Side-chain changes in a minibinder designed against a yeast protein

The target was a ribosomal protein/NADH dehydrogenase domain-containing protein from Saccharomycetales, or possibly one domain of it.

Target sequence: MIKDLAQALPRHNKLLRQITRLNIIAGTPETAFKFGPELKKLEVVIYSKNILAHGAGLKKFWKLNLPTLKFHNDDVDFVVTRVRPTKREDFDKIPLEVRLHQENGKMQKVDCTNKDNESILREVVEMMNAKLVAEKDIPTLYRYEHQKPVAEAEAEAL

Starting binder sequence: SKMLFETIKNFTEEGRPLYLKMGNDVYFFAFEDGLFIAIYMEDGREVEREFNEDEFREFLESL

In silico complex, binder last:
Amino acid sequence: MIKDLAQALPRHNKLLRQITRLNIIAGTPETAFKFGPELKKLEVVIYSKNILAHGAGLKKFWKLNLPTLKFHNDDVDFVVTRVRPTKREDFDKIPLEVRLHQENGKMQKVDCTNKDNESILREVVEMMNAKLVAEKDIPTLYRYEHQKPVAEAEAEAL
Amino acid sequence: SKMLFETIKNFTEEGRPLYLKMGNDVYFFAFEDGLFIAIYMEDGREVEREFNEDEFREFLESL
Repeated sequence: MIKDLAQALPRHNKLLRQITRLNIIAGTPETAFKFGPELKKLEVVIYSKNILAHGAGLKKFWKLNLPTLKFHNDDVDFVVTRVRPTKREDFDKIPLEVRLHQENGKMQKVDCTNKDNESILREVVEMMNAKLVAEKDIPTLYRYEHQKPVAEAEAEAL
Repeated sequence: SKMLFETIKNFTEEGRPLYLKMGNDVYFFAFEDGLFIAIYMEDGREVEREFNEDEFREFLESL
């Protein structure tokens, strides 16, 4: 009994974090999108260290939106390119952008300067004509100790 | 995806059942005696399936 409890606590916390992380990464109808076969690589170009106000939205896009996009687009290569200027005066000249590399070698850009992550996502989705992921394709995990999820048709009957 | 399978596998192998919701569909998953157990509604009937690991991965991918 005591041995089992001591062994379970660290692993249990790790497993709980995995469930929480998966549910976040799987996303919502507002954040989960599927790209067509023409997109081969999505590249985020951002400075290497300092987060300036005009790049904050792109950093949020990288940290909050990219995981969801990768979850639903295993066939797309997601890359973050961090740029460090060699001269201090060039710091403001670093592009803050998303580059969309297509199968045919064509590359399109979204300027991300002073844009929030939601606007960046919308522009990327529009530029590549990405499609919403249907809710049935967005998984959610629940622990056994929580109330069993109610099927939508059953809930409507009440 | 590969992350969904690994998460369900890791949790259930530690003796902890899970529910998965996908739209209107709800699945109960557990691991017992080396097999993955799935309980869910199919055509208005509750079914229970047992899978080895490779079969379970394929089942999840088919959803």

All structures were modeled, and every effect on binding is a prediction drawn from them, not a measurement.

The first variant, F11I in the binder's first helix, ranked better than the starting design. The phenylalanine had contacted target L15, L16, I19 and R143, whereas the isoleucine kept L15 and I19 and reached Q18. Binder L4 also met target F71, and the backbone of binder K2 formed a hydrogen bond to target D74. A compact aliphatic group may have let the two helices settle together more comfortably. This variant became the parent, the design against which the next changes were compared.

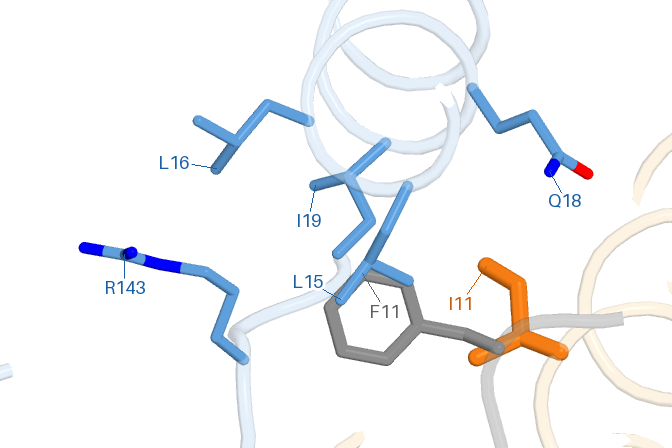
F11I beside target L15, L16, Q18, I19 and R143, with the old side chain gray, the new one orange and target residues blue. The close-ups each come from a single predicted structure, whose polar contacts are dashed; the text follows the consensus of the predictions, so the two can differ.

L20A, in the binder's first strand, was computed to be unfavorable. The leucine had rested against target P139 and L141, but alanine only grazed T140 and L141. Binder L4 and L18 lost contact with target L141 as well, suggesting that the leucine held a small hydrophobic cluster together. The parent was retained.

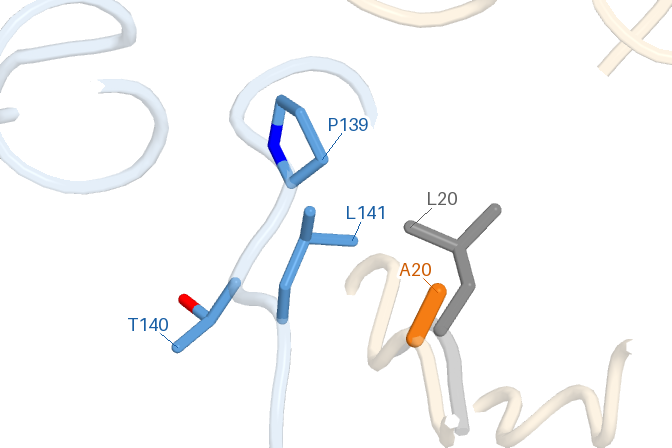
L20A with target P139, T140 and L141.

R16Y, in the loop after the first helix, made the binder more likely to bind, by the model. In the parent, the arginine lay against target L15 but also near the positive charge of target R11. Tyrosine kept the L15 contact without that charge, and binder P17 gained a backbone hydrogen bond with target Y144. Relief of repulsion was a plausible explanation, and the change was carried forward.

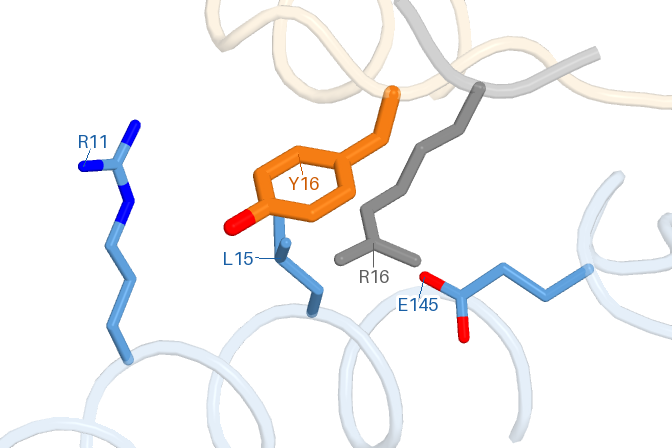
R16Y with target R11, L15 and E145.

The variant G23S/F28L ranked better than its parent. In the loop between the first two strands, glycine had hardly reached the target, whereas serine made a backbone hydrogen bond with target K136. In the second strand, leucine preserved the phenylalanine's contact with target Y144. Binder V26 additionally reached target A151, although the backbone bond from binder P17 was lost. The new loop bond may have helped secure the end of the strand, but neither change was tested alone. Both entered the new parent.

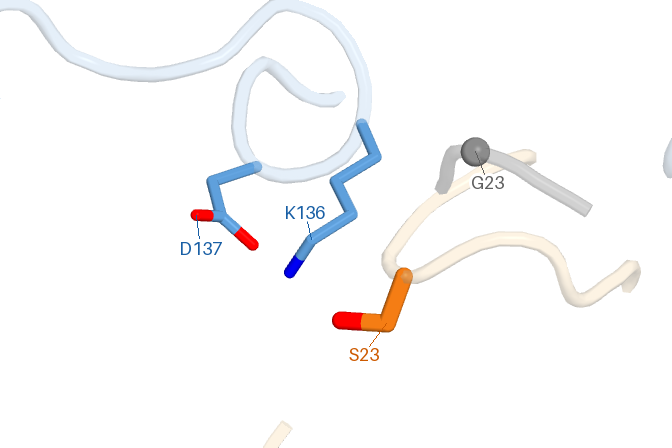
G23S near target K136 and D137, with the old binder superposed on the new pose.

With K21N, in the first strand, the binder was less likely to bind, by the model. Both residues paired through their backbone with target T140, but only lysine lay along target Y142 and hydrogen-bonded to the backbone of V150. Binder Y19 and V26 also lost contacts with the target's C-terminal loop. Asparagine was probably too short to reach that loop, and the lysine was kept.

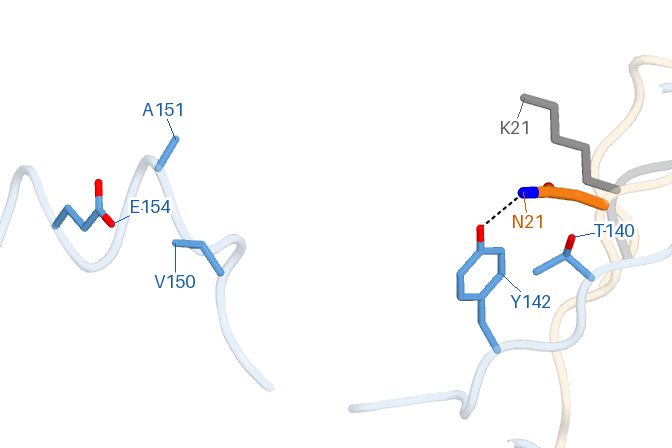
K21N with target T140, Y142, V150, A151 and E154.

I8M/L28Y ranked worse and was set aside. Methionine in the first helix still touched target L141, as isoleucine had. Tyrosine at position 28, however, found no stable partner in place of the leucine's contact with target Y144. Binder P17 also left target Y144, and binder Y19 left target K148 and P149. Despite new contacts with target Y142 and R143, the hold on the C-terminal loop appeared looser, though the loss could not be assigned to either change.

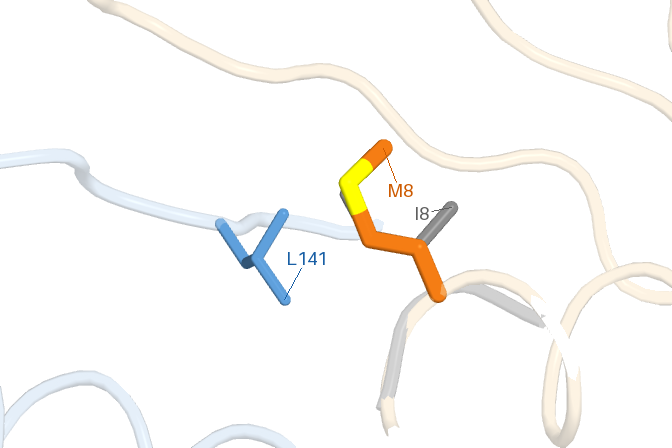
I8M beside target L141.

Y16W/K21R was computed to be strongly unfavorable. Tryptophan extended the tyrosine's contact with target L15 to H12, L16, I19 and R143. Arginine kept the backbone pairing with target T140 and hydrogen-bonded to Y142, but lacked the lysine's bond to V150, while binder V26 lost target K148 and A151. These losses echoed K21N, yet the bulky tryptophan could equally have been responsible. Its broader contact did not yield a better design, and the parent stood.

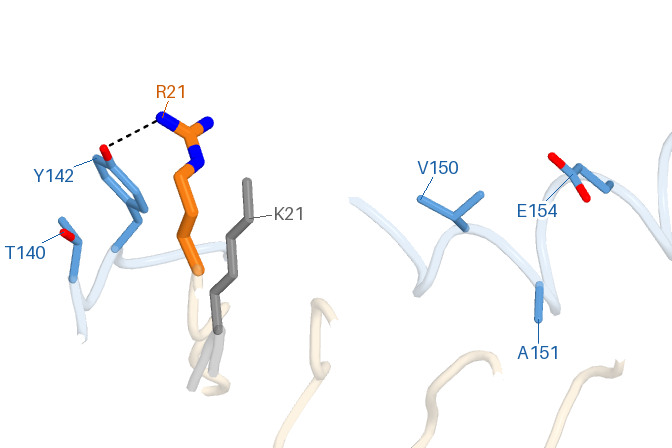
K21R with target T140, Y142, V150, A151 and E154.

L20Y ranked far worse than the parent and was discarded. The model could not place this variant on the target with confidence, so no new contacts could be described. A large ring bearing a hydroxyl probably did not fit where leucine had met target P139 and L141. Together with L20A, this pointed to a site that preferred a medium-sized hydrophobic side chain.

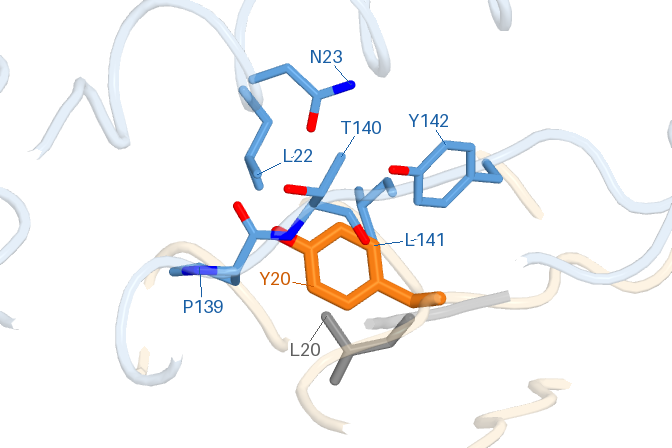
L20Y superposed on the parent's pose, near target L22, N23, P139, T140, L141 and Y142.

The variant L4K/Y19I was much less likely to bind, by the model, and gave no reliable binding arrangement. In the parent, L4 of the first helix sat among target L22, F71 and P139, a nonpolar setting ill suited to a charge. Binder Y19, in the first strand, paired with the backbone of target Y142 and spread its ring across Y144, K148 and P149, a span isoleucine would be unlikely to cover. Either change could have been disruptive, and neither was kept.

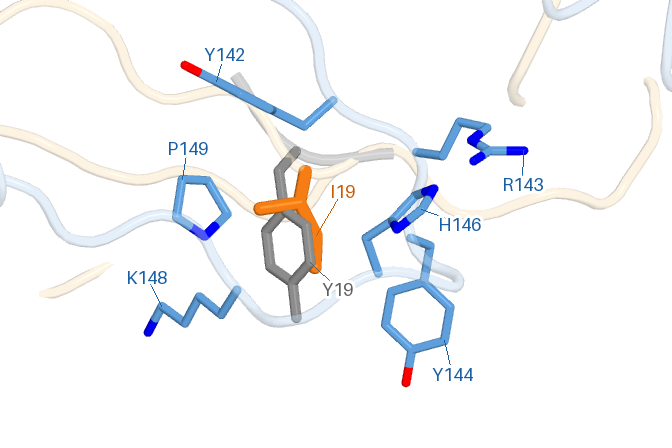
Y19I superposed on the parent's pose, near target Y142, R143, Y144, H146, K148 and P149.

S23Q/V26I left the ranking essentially unchanged. Glutamine kept the serine's backbone bond with target K136 and added hydrogen bonds to K136 and D137. Isoleucine, in the second strand, did not maintain the valine's contacts with target K148, P149 and A151. The gain and loss may have cancelled, or both may have mattered little. The parent remained in place.

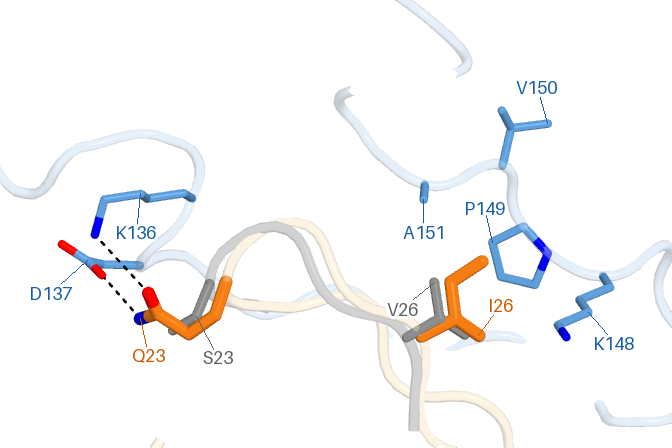
S23Q/V26I with target K136, D137, K148, P149, V150 and A151.

L4F on its own was computed to be highly unfavorable. Phenylalanine retained target F71 and P139 but lost the leucine's contact with L22. Elsewhere, binder M3 lost target R21, binder K21 lost its bond to target V150, and binder V26 lost target A151. The rigid ring may have shifted the binder enough to disturb distant contacts, so hydrophobicity alone seemed insufficient here. Leucine was retained.

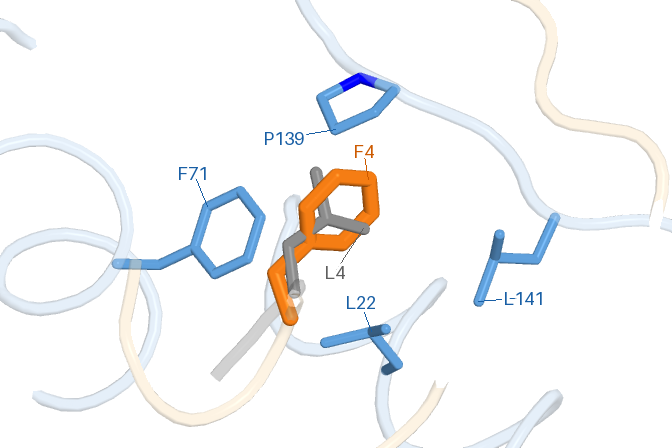
L4F with target L22, F71, P139 and L141.

D25S, in the second strand, was computed to be roughly neutral. Neither aspartate nor serine engaged the target consistently, which probably explained why removing the negative charge had so little effect. The change was not adopted.

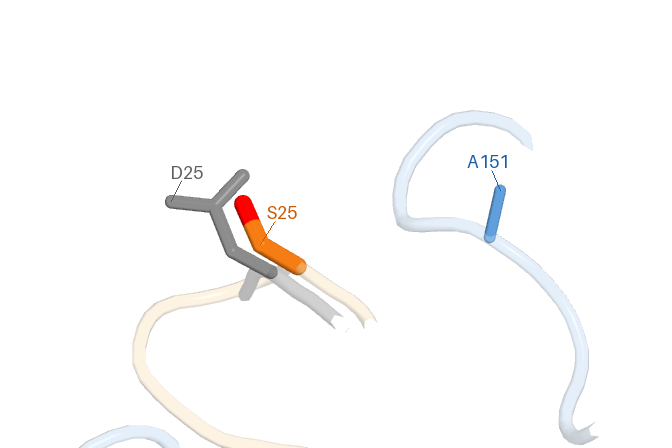
D25S near target A151.

Y19H ranked worse than the parent. Histidine preserved the backbone pairing with target Y142 and touched Y142 and Y144, but did not reach K148 or P149 as tyrosine had. Binder K21 and V26 also lost their links to target V150 and K148, respectively. The smaller, more polar ring seemed to support the target's C-terminal loop less well, and tyrosine stayed.

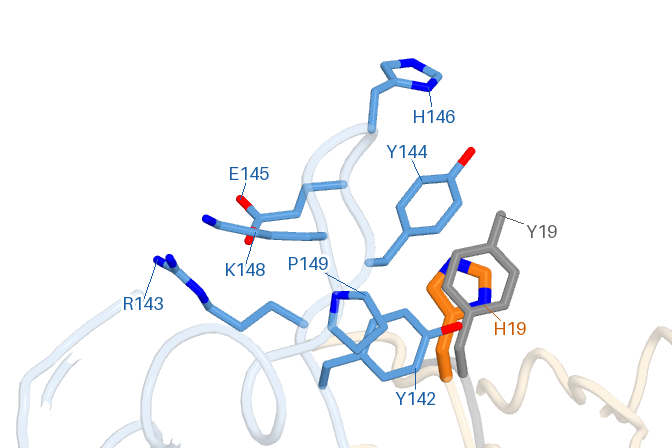
Y19H with target Y142, R143, Y144, E145, H146, K148 and P149.

After L18V, in the first strand, the binder was about as likely to bind as before, by the model. Leucine had only brushed target L141, Y142 and Y144, while valine sat more firmly against L141. Binder E14 gained a salt bridge with target K14, but binder I11 lost target I19. The position appeared to accept either aliphatic residue, and the parent was unchanged.

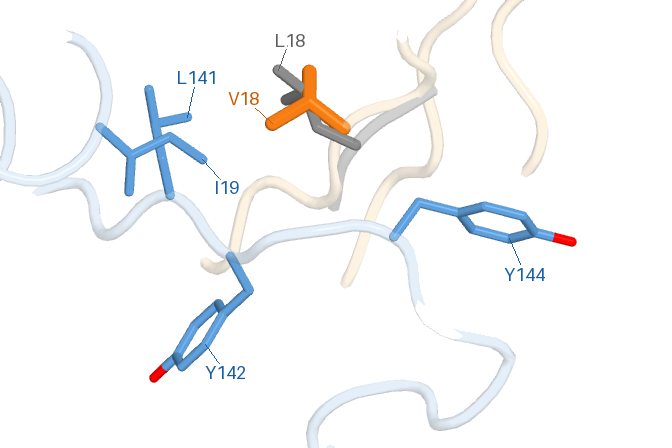
L18V with target I19, L141, Y142 and Y144.

Y16F/Y19T ranked much worse and was not carried forward. Phenylalanine kept the contact with target L15 and added R11. Threonine retained the backbone pairing with target Y142, but its side chain touched only that residue, giving up Y144, K148 and P149. Binder K21 and V26 again lost contacts with the C-terminal loop. The resemblance to Y19H made the threonine the likelier cause, although this variant did not isolate it.

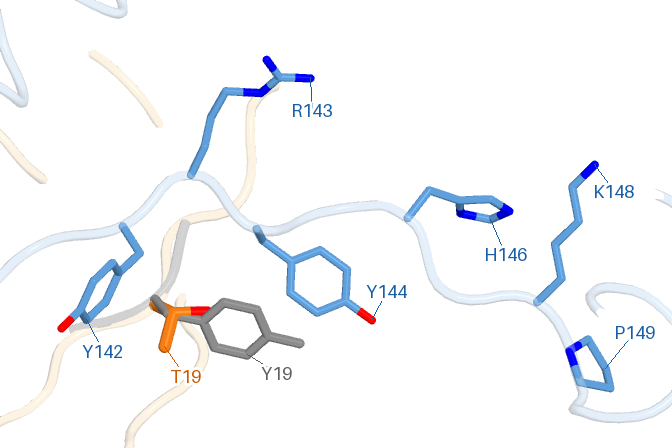
Y19T with target Y142, R143, Y144, H146, K148 and P149.

M3S, near the start of the first helix, was computed to be very unfavorable. Methionine had stretched across target R21, L22, I25 and F71, of which serine reached only F71. Binder L4 lost target L22, and contacts with target P149 and V150 also disappeared. The long nonpolar side chain had probably anchored this end of the helix, and it was retained.

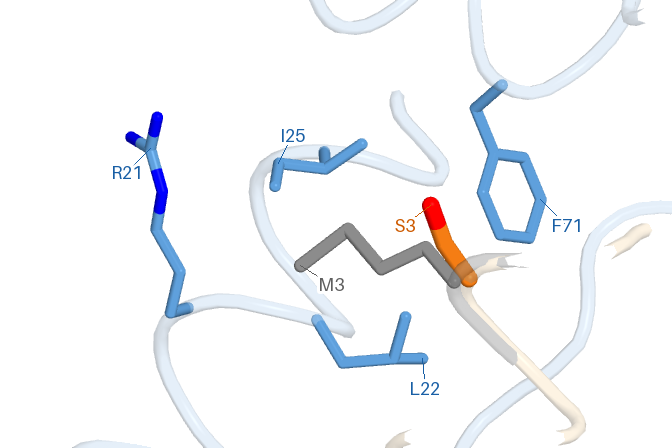
M3S with target R21, L22, I25 and F71.

The best design overall thus carried F11I/R16Y/G23S/F28L. It ranked far better than the starting binder, and its interface was predicted with confidence.

Final binder sequence: SKMLFETIKNITEEGYPLYLKMSNDVYLFAFEDGLFIAIYMEDGREVEREFNEDEFREFLESL

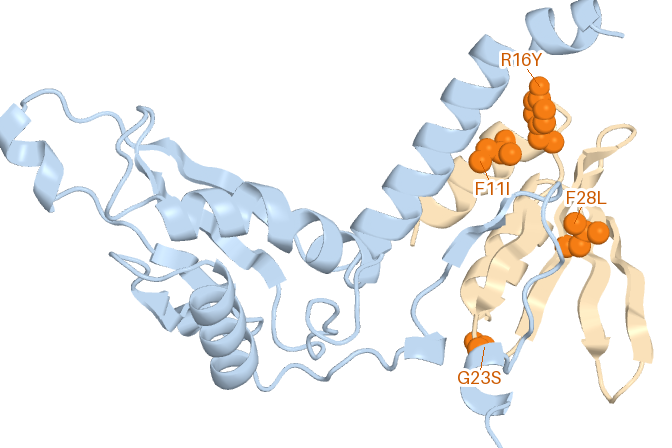
The final complex, with the target pale blue, the binder pale orange and side chains that differ from the start shown as orange spheres.

Taken together, the predictions favored a binder that laid a helix against the target's hydrophobic surface and paired a strand with target T140 and Y142. On the helix, they favored a long nonpolar residue at position 3, facing target L22, I25 and F71, with leucine at 4 and isoleucine in preference to phenylalanine at 11. In the following loop, uncharged tyrosine at 16 was preferred to arginine near target R11. On the strand, they favored leucine at 20 against target P139 and L141, with tyrosine at 19 and lysine at 21 reaching the target's C-terminal loop. Serine at 23 and leucine at 28 were supported only as a pair, while positions 18 and 25 tolerated the changes tried. The predictions argued against shortening the side chains at binder positions 3, 19, 20 and 21, and against aromatic rings at 4 and 20.